The starting design was a 66-residue minibinder built around two helices joined by a short loop, set against a (2Fe-2S) ferredoxin domain-containing protein from Bacillota bacterium; the target sequence may be one domain of that protein. Every structure and outcome described here was computed, not measured in the laboratory.

Target sequence: MSMKSIGELERIRREAAADIGLRVARSRATFVVHMGTDGLAAGARDVMVAILDELKRQGLTDCLVTQTDVTGLHARPPVVDLLIPGQASLTYTGVTPEDARRIVVRHLVGARAAAGQ

Starting binder sequence: SEKLDEFEERLKKLLYGYFEAIYALQYYMSQPEPNRERAEKVAEEIERYEKEIDELYEKIEKELKA

Backbone model:
């Protein structure tokens, strides 16, 4: 058990902030899966699983997958935002699990393959 | 105690979700055309995290004082 004093509350908060900040700073790309009510009803959990599985299959360990409960936007769910540092964001709508796998490959595998040449 | 262990685990989950939401807000507001509706919803999510975190801090403080 690590919690023994009120002072540890601030340490835990600072460590969480630092860990998330580091994960974002080190990531080549972040996928934000919209997991609000409309996204979940449309299958967003299966989409998130497909992204995670494809990243694993491709050996990509420098990508972050997060979620938000944003709903009710002008986009057909499931919605996935792709954040790549230094680039304008990309938003994909009506994403199926197969689409999710294609998004991973299109944006992250081709660049790696080209660099290996 | 087991109760403090449970509170700590909940706190970590809340804090991670909270900071992820903050980064999402920064993203939505930093776009060339900020998505204000999406940003408003994420801000509401952040407020819920803050309330839950504050309530959990109070429970932890009471348990530590006991």
């Amino acid at each position: 058990m690590s919690m023994k004093s009120i002072g540890e509350l601030e340490r835990i908060r600072r460590e969480a902030a630092a860990d998330i900040g580091l994960r974002v700073a080190r990531s080549r790309a972040t996928f934000v899966v919209h997991m609000g009510t409309d996204g979940l009803a449309a299958g967003a959990r299966d989409v998130m699983v497909a992204i995670l599985d494809e990243l694993k299959r491709q050996g990509l360990t420098d990508c972050l997958v997060t979620q938000t409960d944003v709903t009710g936007l002008h986009a057909r769910p499931p919605v996935v935002d792709l954040l790549i540092p230094g680039q304008a964001s990309l938003t994909y709508t009506g994403v199926t699990p197969e689409d999710a796998r294609r998004i991973v490959v299109r944006h992250l595998v081709g660049a790696r393959a080209a660099a290996g040449q | 105690s087991e109760k403090l262990d449970e509170f700590e685990e909940r706190l970590k989950k809340l804090l991670y979700g909270y900071f992820e939401a903050i980064y999402a807000l920064q993203y939505y507001m930093s776009q060339p055309e900020p998505n204000r509706e999406r940003a408003e919803k994420v801000a509401e999510e952040i407020e819920r995290y803050e309330k839950e975190i504050d309530e959990l801090y109070e429970k932890i403080e009471k348990e530590l004082k006991a």

In the modelled complex, the binder's first helix ran along the target's helical segment from Ile12 to Val24. Binder Phe19 lay against target Arg13, Ala16, Ala17 and Ile20, while binder Tyr16 touched Ala16, Asp19 and Ile20 and hydrogen-bonded to Asp19. Further along, binder Tyr27 met target Leu83 and Ser89. The second helix carried much of the charge pairing: binder Arg38 formed a salt bridge with target Asp81, and binder Arg48 formed one with Asp69. Near its end, binder Tyr57, Ile60, Glu61 and Leu64 covered the target's Met3, Lys4, Ser5, Ile6 and Leu9. This design was the first reference.

The first round combined E8D/F19M/K41E/Y57L. It was predicted to bind far worse, and the reference stayed in place. The model did not settle on a trustworthy placement, so the new contacts could not be read. Before the edits, binder Glu8 hydrogen-bonded to target Ser2 and the backbone of Met3, Lys41 lay on Val70, and Tyr57 covered Leu9. One possible reason is the loss of the aromatic ring at binder position 19, beside target Arg13 and the two alanines, but the four edits were not separated.

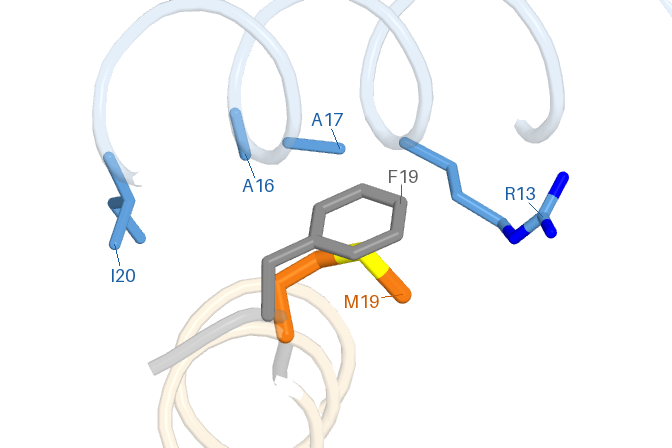
Close-up of F19M, with the old side chain in gray, the new one in orange and target residues Arg13, Ala16, Ala17 and Ile20 in blue. The close-ups each come from a single predicted structure, whose polar contacts are dashed; the text follows the consensus of the predictions, so the two can differ.

The next round tested S1I/L4F/E20R/Q31S on the same reference. The set came out behind in the prediction, by a plain margin, and was not carried forward. Binder residue 20, on the first helix, still touched target Ile20 and Thr66 after the change from Glu to Arg. The edits at positions 1, 4 and 31 involved only marginal contacts. Elsewhere, binder Tyr16 lost its contact with Ala16 and Glu45 its contact with Asp69. Reversing the charge at position 20 may have hurt, since target Arg23 lies on the same helix as Ile20.

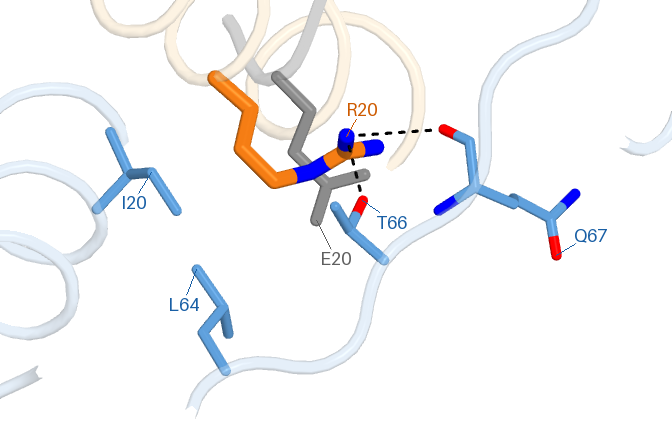
Close-up of E20R with target residues Ile20, Leu64, Thr66 and Gln67.

Y18R/Y27F/Q31H/R48H followed. This round was predicted to weaken binding greatly, leaving the reference unchanged, and again no reliable interface emerged. In the reference, binder Tyr18 hydrogen-bonded to target Arg13, Tyr27 rested on Leu83 and Ser89, and Arg48 held its salt bridge with Asp69. Histidine is a weaker and less constant positive charge than arginine, so a poorer match to Asp69 may have contributed. The share of each edit remained unknown.

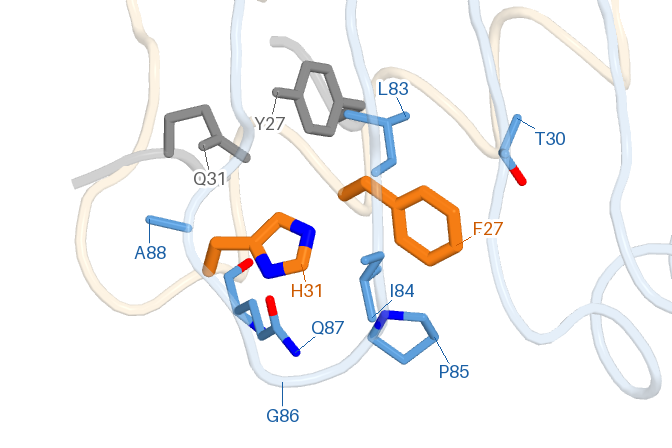
Close-up of Y27F and Q31H with target residues Thr30, Leu83, Ile84, Pro85, Gly86, Gln87 and Ala88.

A single edit, E61M, came next. It was predicted to be strongly harmful, so the reference kept Glu61. That residue sits late in the second helix, where it lay against target Ile6. Methionine is apolar and might have been expected to suit an isoleucine, yet the modelled complex lost its confident placement. The known contacts do not explain so large a loss.

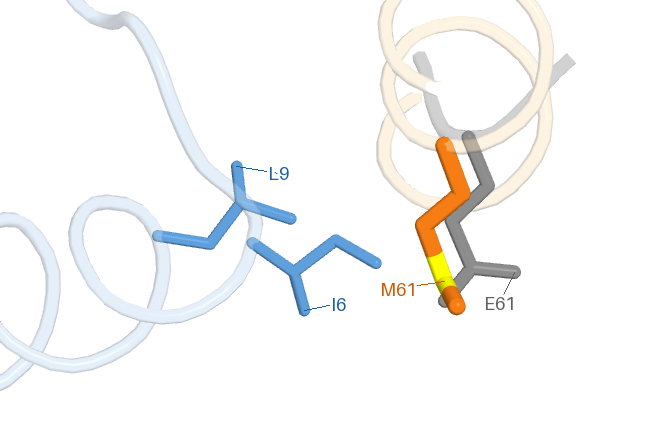
Close-up of E61M with target residues Ile6 and Leu9.

The round with L11V/Y18E/Y57R also came out far behind in the prediction, and the reference was retained. Binder Leu11 had only slight contact with target Met3, Leu9 and Ile12, Tyr18 hydrogen-bonded to Arg13, and Tyr57 covered Leu9. No dependable new contacts were available. On charge alone, an acid at position 18 should have suited Arg13, so the contacts offer no clear account of the result.

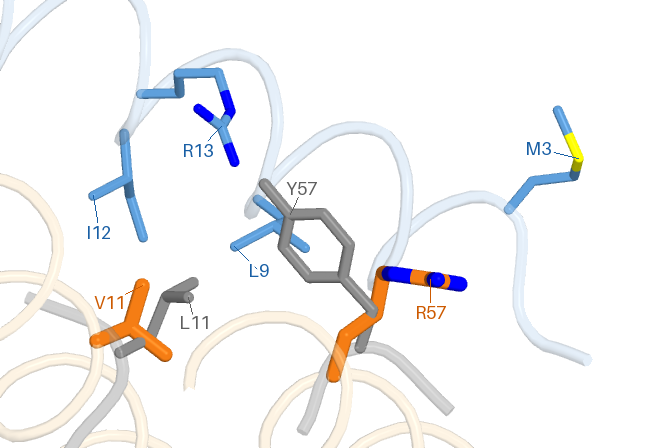
Close-up of Y57R and L11V with target residues Met3, Leu9, Ile12 and Arg13.

A24V was then tried alone, midway along the first helix. It was predicted to bind far better and became the new reference. Binder Ala24 had made no steady contact, whereas Val24 lay against target Leu83. Binder Lys12 also gained contact with Ile12, and Glu20 gained a hydrogen bond to Thr66. A larger apolar side chain reaching an apolar neighbor is a likely part of the gain, which here belongs to one edit.

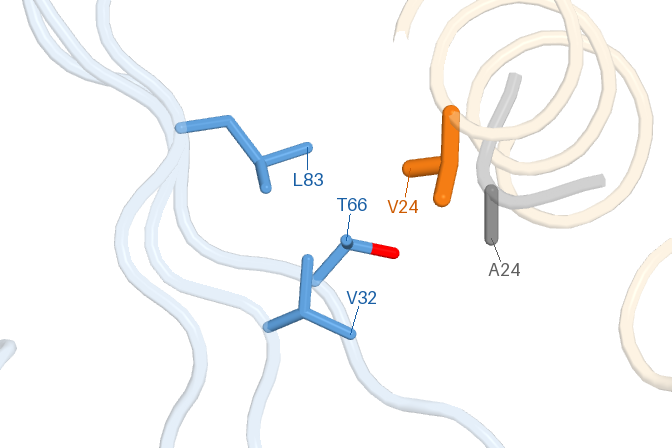
Close-up of A24V with target residues Val32, Thr66 and Leu83.

On this new reference, E9K/N35Y/K41L was predicted to be harmless, with no clear change, and was not adopted. Binder Lys9, like Glu9, touched nothing steadily. Tyr35, at the start of the second helix, gained contact with target Ser89, including its backbone, and a hydrogen bond to Thr91. Leu41 kept Val70 but lost Leu73, and binder Glu45 lost its hydrogen bond to Thr68. Gains and losses may have roughly cancelled.

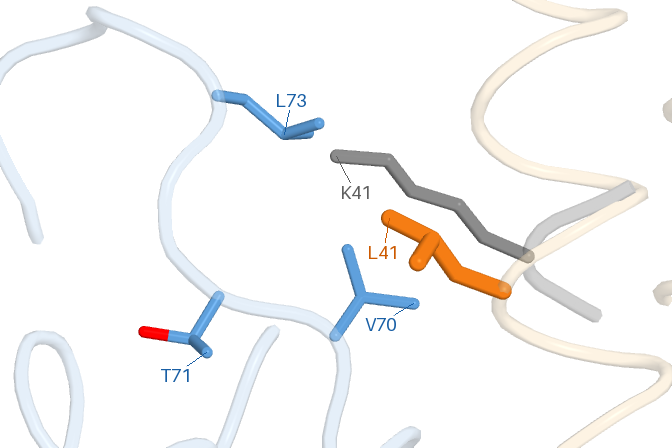
Close-up of K41L with target residues Val70, Thr71 and Leu73.

E8W/Y28F/R38K/E45K produced a large predicted loss, and the reference did not move. Binder Trp8 touched target Glu8, Leu9 and Ile12 but gave up the hydrogen bond to the backbone of Met3. Phe28 kept Leu83 but lost the hydrogen bond to Asp81. Lys38 preserved the salt bridge to Asp81, while Lys45 had only faint contact with Asp69. The loss of several polar links may have outweighed the added aromatic contact; no single edit can be blamed.

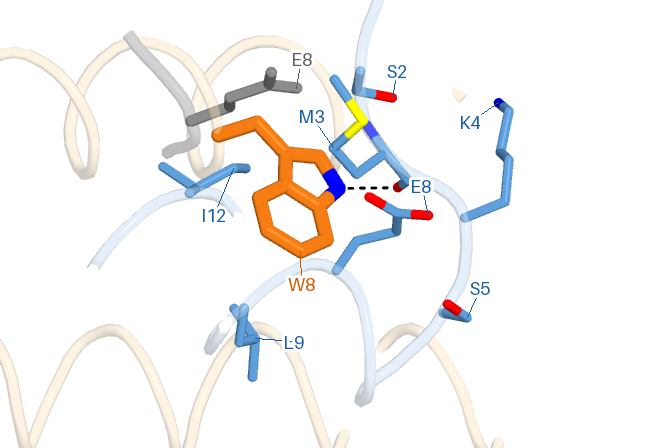
Close-up of E8W with target residues Ser2, Met3, Lys4, Ser5, Glu8, Leu9 and Ile12.

Another three-part round, Y18F/Y27K/R48Q, was predicted to bind far worse and was set aside. Phe18 retained the slight contact with target Arg13. Lys27 still met Leu83 but lost Ile84, Ser89 and hydrogen bonds to the backbone of Ile84 and Gln87. Gln48 no longer made steady contact, ending the salt bridge to Asp69. Removing that charge pair is a plausible contributor, though the round did not isolate it.

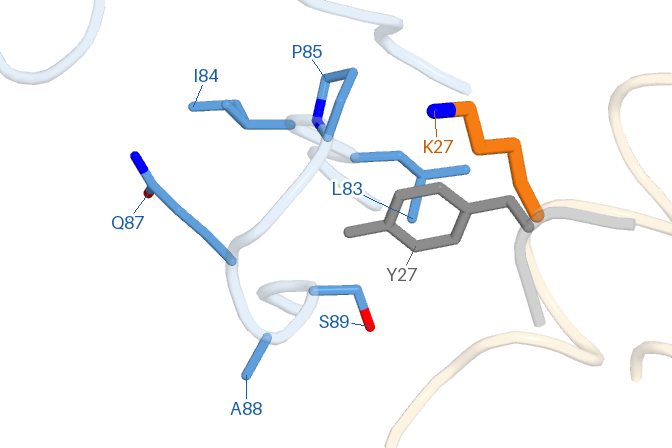
Close-up of Y27K with target residues Leu83, Ile84, Pro85, Gln87, Ala88 and Ser89.

E8I/Y16V/Q31A was predicted to make little difference, and the reference remained as it was. This was notable because contacts fell away: Ile8 lost the link to the backbone of target Met3, Val16 lost the hydrogen bond to Asp19 and most of its packing, and Ala31 lost a hydrogen bond to the backbone of Gln87. Binder Val24 gained Val32 and Tyr28 gained Ser89. These modest gains do not fully explain why the prediction held level.

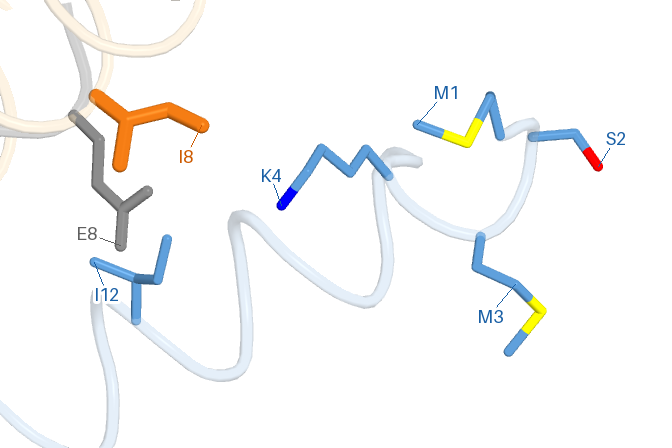
Close-up of E8I with target residues Met1, Ser2, Met3, Lys4 and Ile12.

With L15W/Y23H/N35Y, all edits fell at or near the first helix and the start of the second. The combination came out ahead in the prediction, by a plain margin, and became the reference. Binder Trp15 kept target Arg13 but lost Ile12. His23 stayed against Val24 and hydrogen-bonded to Thr30, while Tyr35 again reached Ser89 and Thr91. The added polar contacts may have helped, but N35Y had brought no clear gain in its earlier company, so credit stays with the set.

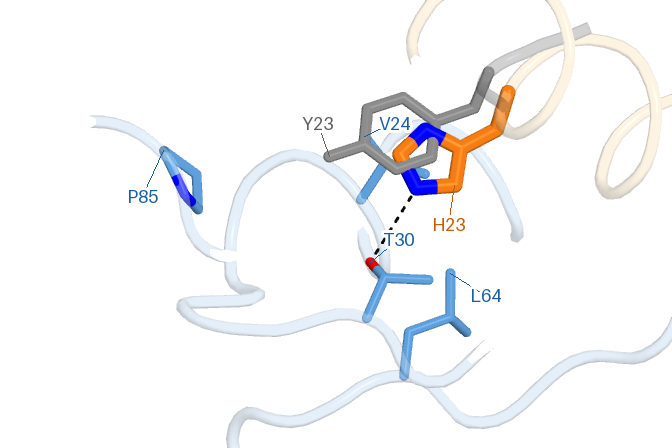
Close-up of Y23H with target residues Val24, Thr30, Leu64 and Pro85.

Y16L/F19D/R48H/E61R was tested against that reference. It was predicted to be severely harmful and was rejected. Leu16 lost the hydrogen bond to target Asp19 and kept only slight contacts. Asp19 on the binder still touched Ile20 but no longer Arg13, Ala16 or Ala17. His48 lost its hold on Asp69, whereas Arg61 stayed on Ile6. A small charged side chain is a poor replacement for an aromatic ring against alanines, a likely but unisolated factor.

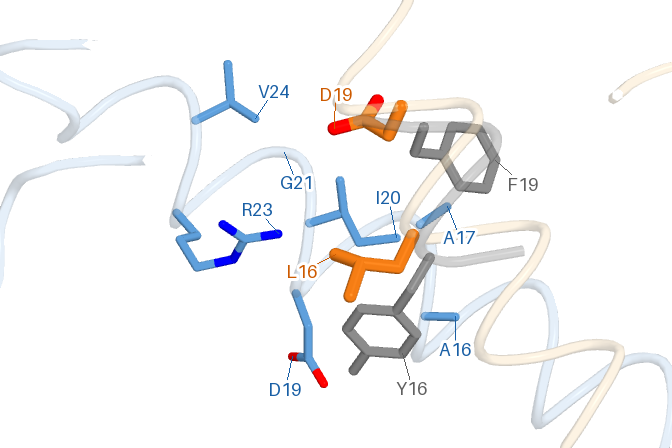
Close-up of F19D and Y16L with target residues Ala16, Ala17, Asp19, Ile20, Gly21, Arg23 and Val24.

E45Q, alone on the second helix, left predicted binding essentially level, and Glu45 stayed in the reference. Gln45 still rested on target Thr68 and Asp69 but lost a hydrogen bond to the backbone of Asp69. It also removed a negative charge close to that aspartate, which may have offset the lost bond.

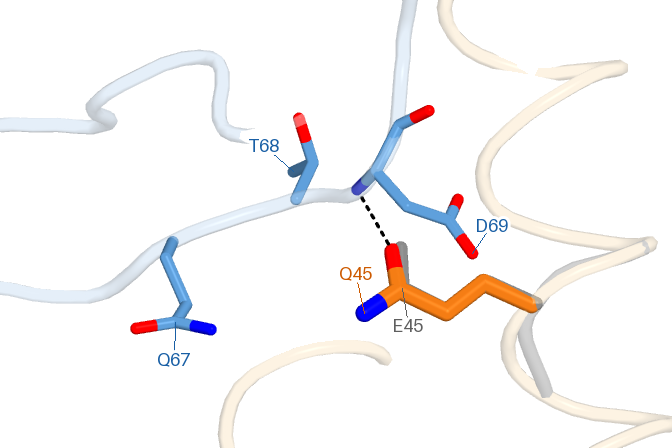
Close-up of E45Q with target residues Gln67, Thr68 and Asp69.

E44K/Y57E/E61K likewise brought no meaningful predicted change and was not carried forward. Lys44 made no steady contact, as Glu44 had not. Glu57 retained target Leu9, and Lys61 kept Ile6 while adding Leu9. Retained contact, probably through the carbon-rich parts of these longer side chains, fits the level result.

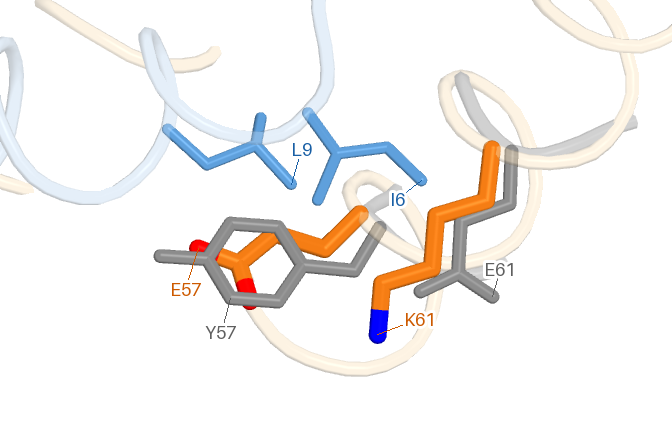
Close-up of E61K and Y57E with target residues Ile6 and Leu9.

A21L/Y27V/Y57E/E61K was then tried on the same reference. It was predicted to strengthen binding plainly and replaced the reference. Leu21 made slight contact with target Gln67 and Thr68. Val27 kept Leu83 but gave up a hydrogen bond to the backbone of Ile84. Positions 57 and 61 behaved as in the preceding round, where the same two edits had been neutral beside E44K. That comparison points towards A21L and Y27V, without separating them.

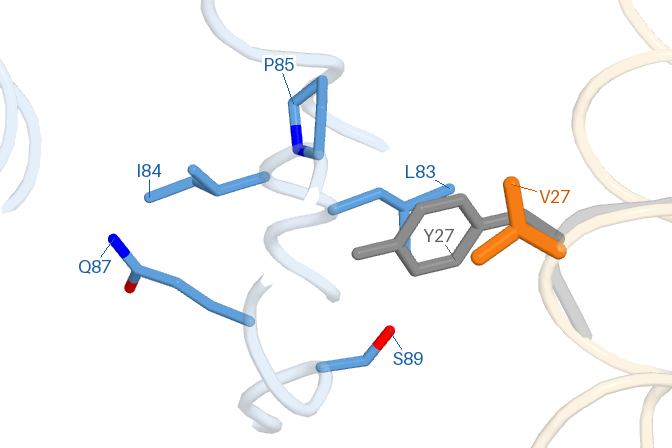
Close-up of Y27V with target residues Leu83, Ile84, Pro85, Gln87 and Ser89.

V24T, a single edit, was predicted to be neutral, so Val24 remained. Thr24 kept target Val32 and gained a hydrogen bond to Thr66, but binder Glu20 lost its own bond to Thr66. One polar link may simply have replaced another.

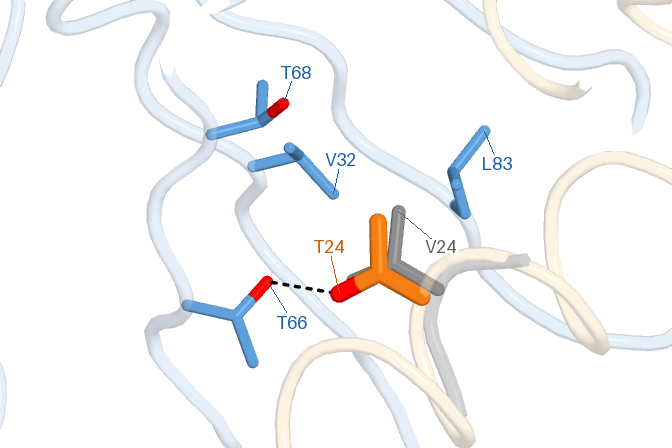
Close-up of V24T with target residues Val32, Thr66, Thr68 and Leu83.

The overall best was therefore the reference set by A21L/Y27V/Y57E/E61K, which also carried A24V and L15W/Y23H/N35Y. It was predicted to bind far better than the starting design, with a confidently modelled interface.

Final binder sequence: SEKLDEFEERLKKLWYGYFELIHVLQVYMSQPEPYRERAEKVAEEIERYEKEIDELEEKIKKELKA

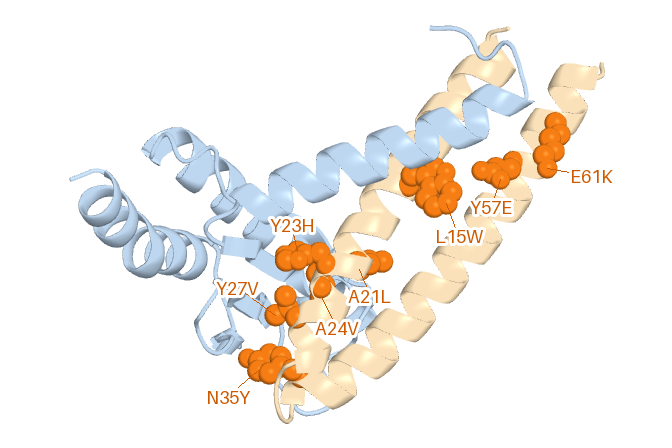
The whole final complex, with the target in pale blue, the binder in pale orange and the side chains that differ from the start as orange spheres.

For this target, the predictions favor a first binder helix with an aromatic residue at position 19, against target Arg13, Ala16, Ala17 and Ile20; both replacements tried there, Met and Asp, belonged to strongly losing sets. Position 24 favors a side chain larger than alanine: valine gave the clearest gain, and threonine held level. At position 27, valine sufficed against Leu83 within a winning set.

On the second helix, the predictions favor keeping Arg48 opposite target Asp69, since His and Gln appeared only in sets with large losses. A positive charge at position 38 suits Asp81. Tyr35 can reach Ser89 and Thr91, though its own benefit is unproven. Near target Ile6 and Leu9, Glu57 and Lys61 were tolerated, while Met61 alone was strongly unfavorable for reasons the contacts do not reveal.

The main things to avoid are losing the charge partner of Asp69 and replacing Phe19. Caution also applies to Tyr18, where Arg, Glu and Phe all sat in heavily losing combinations. Positions 8, 16 and 31 gave mixed results, so a lost contact there was not a reliable warning by itself.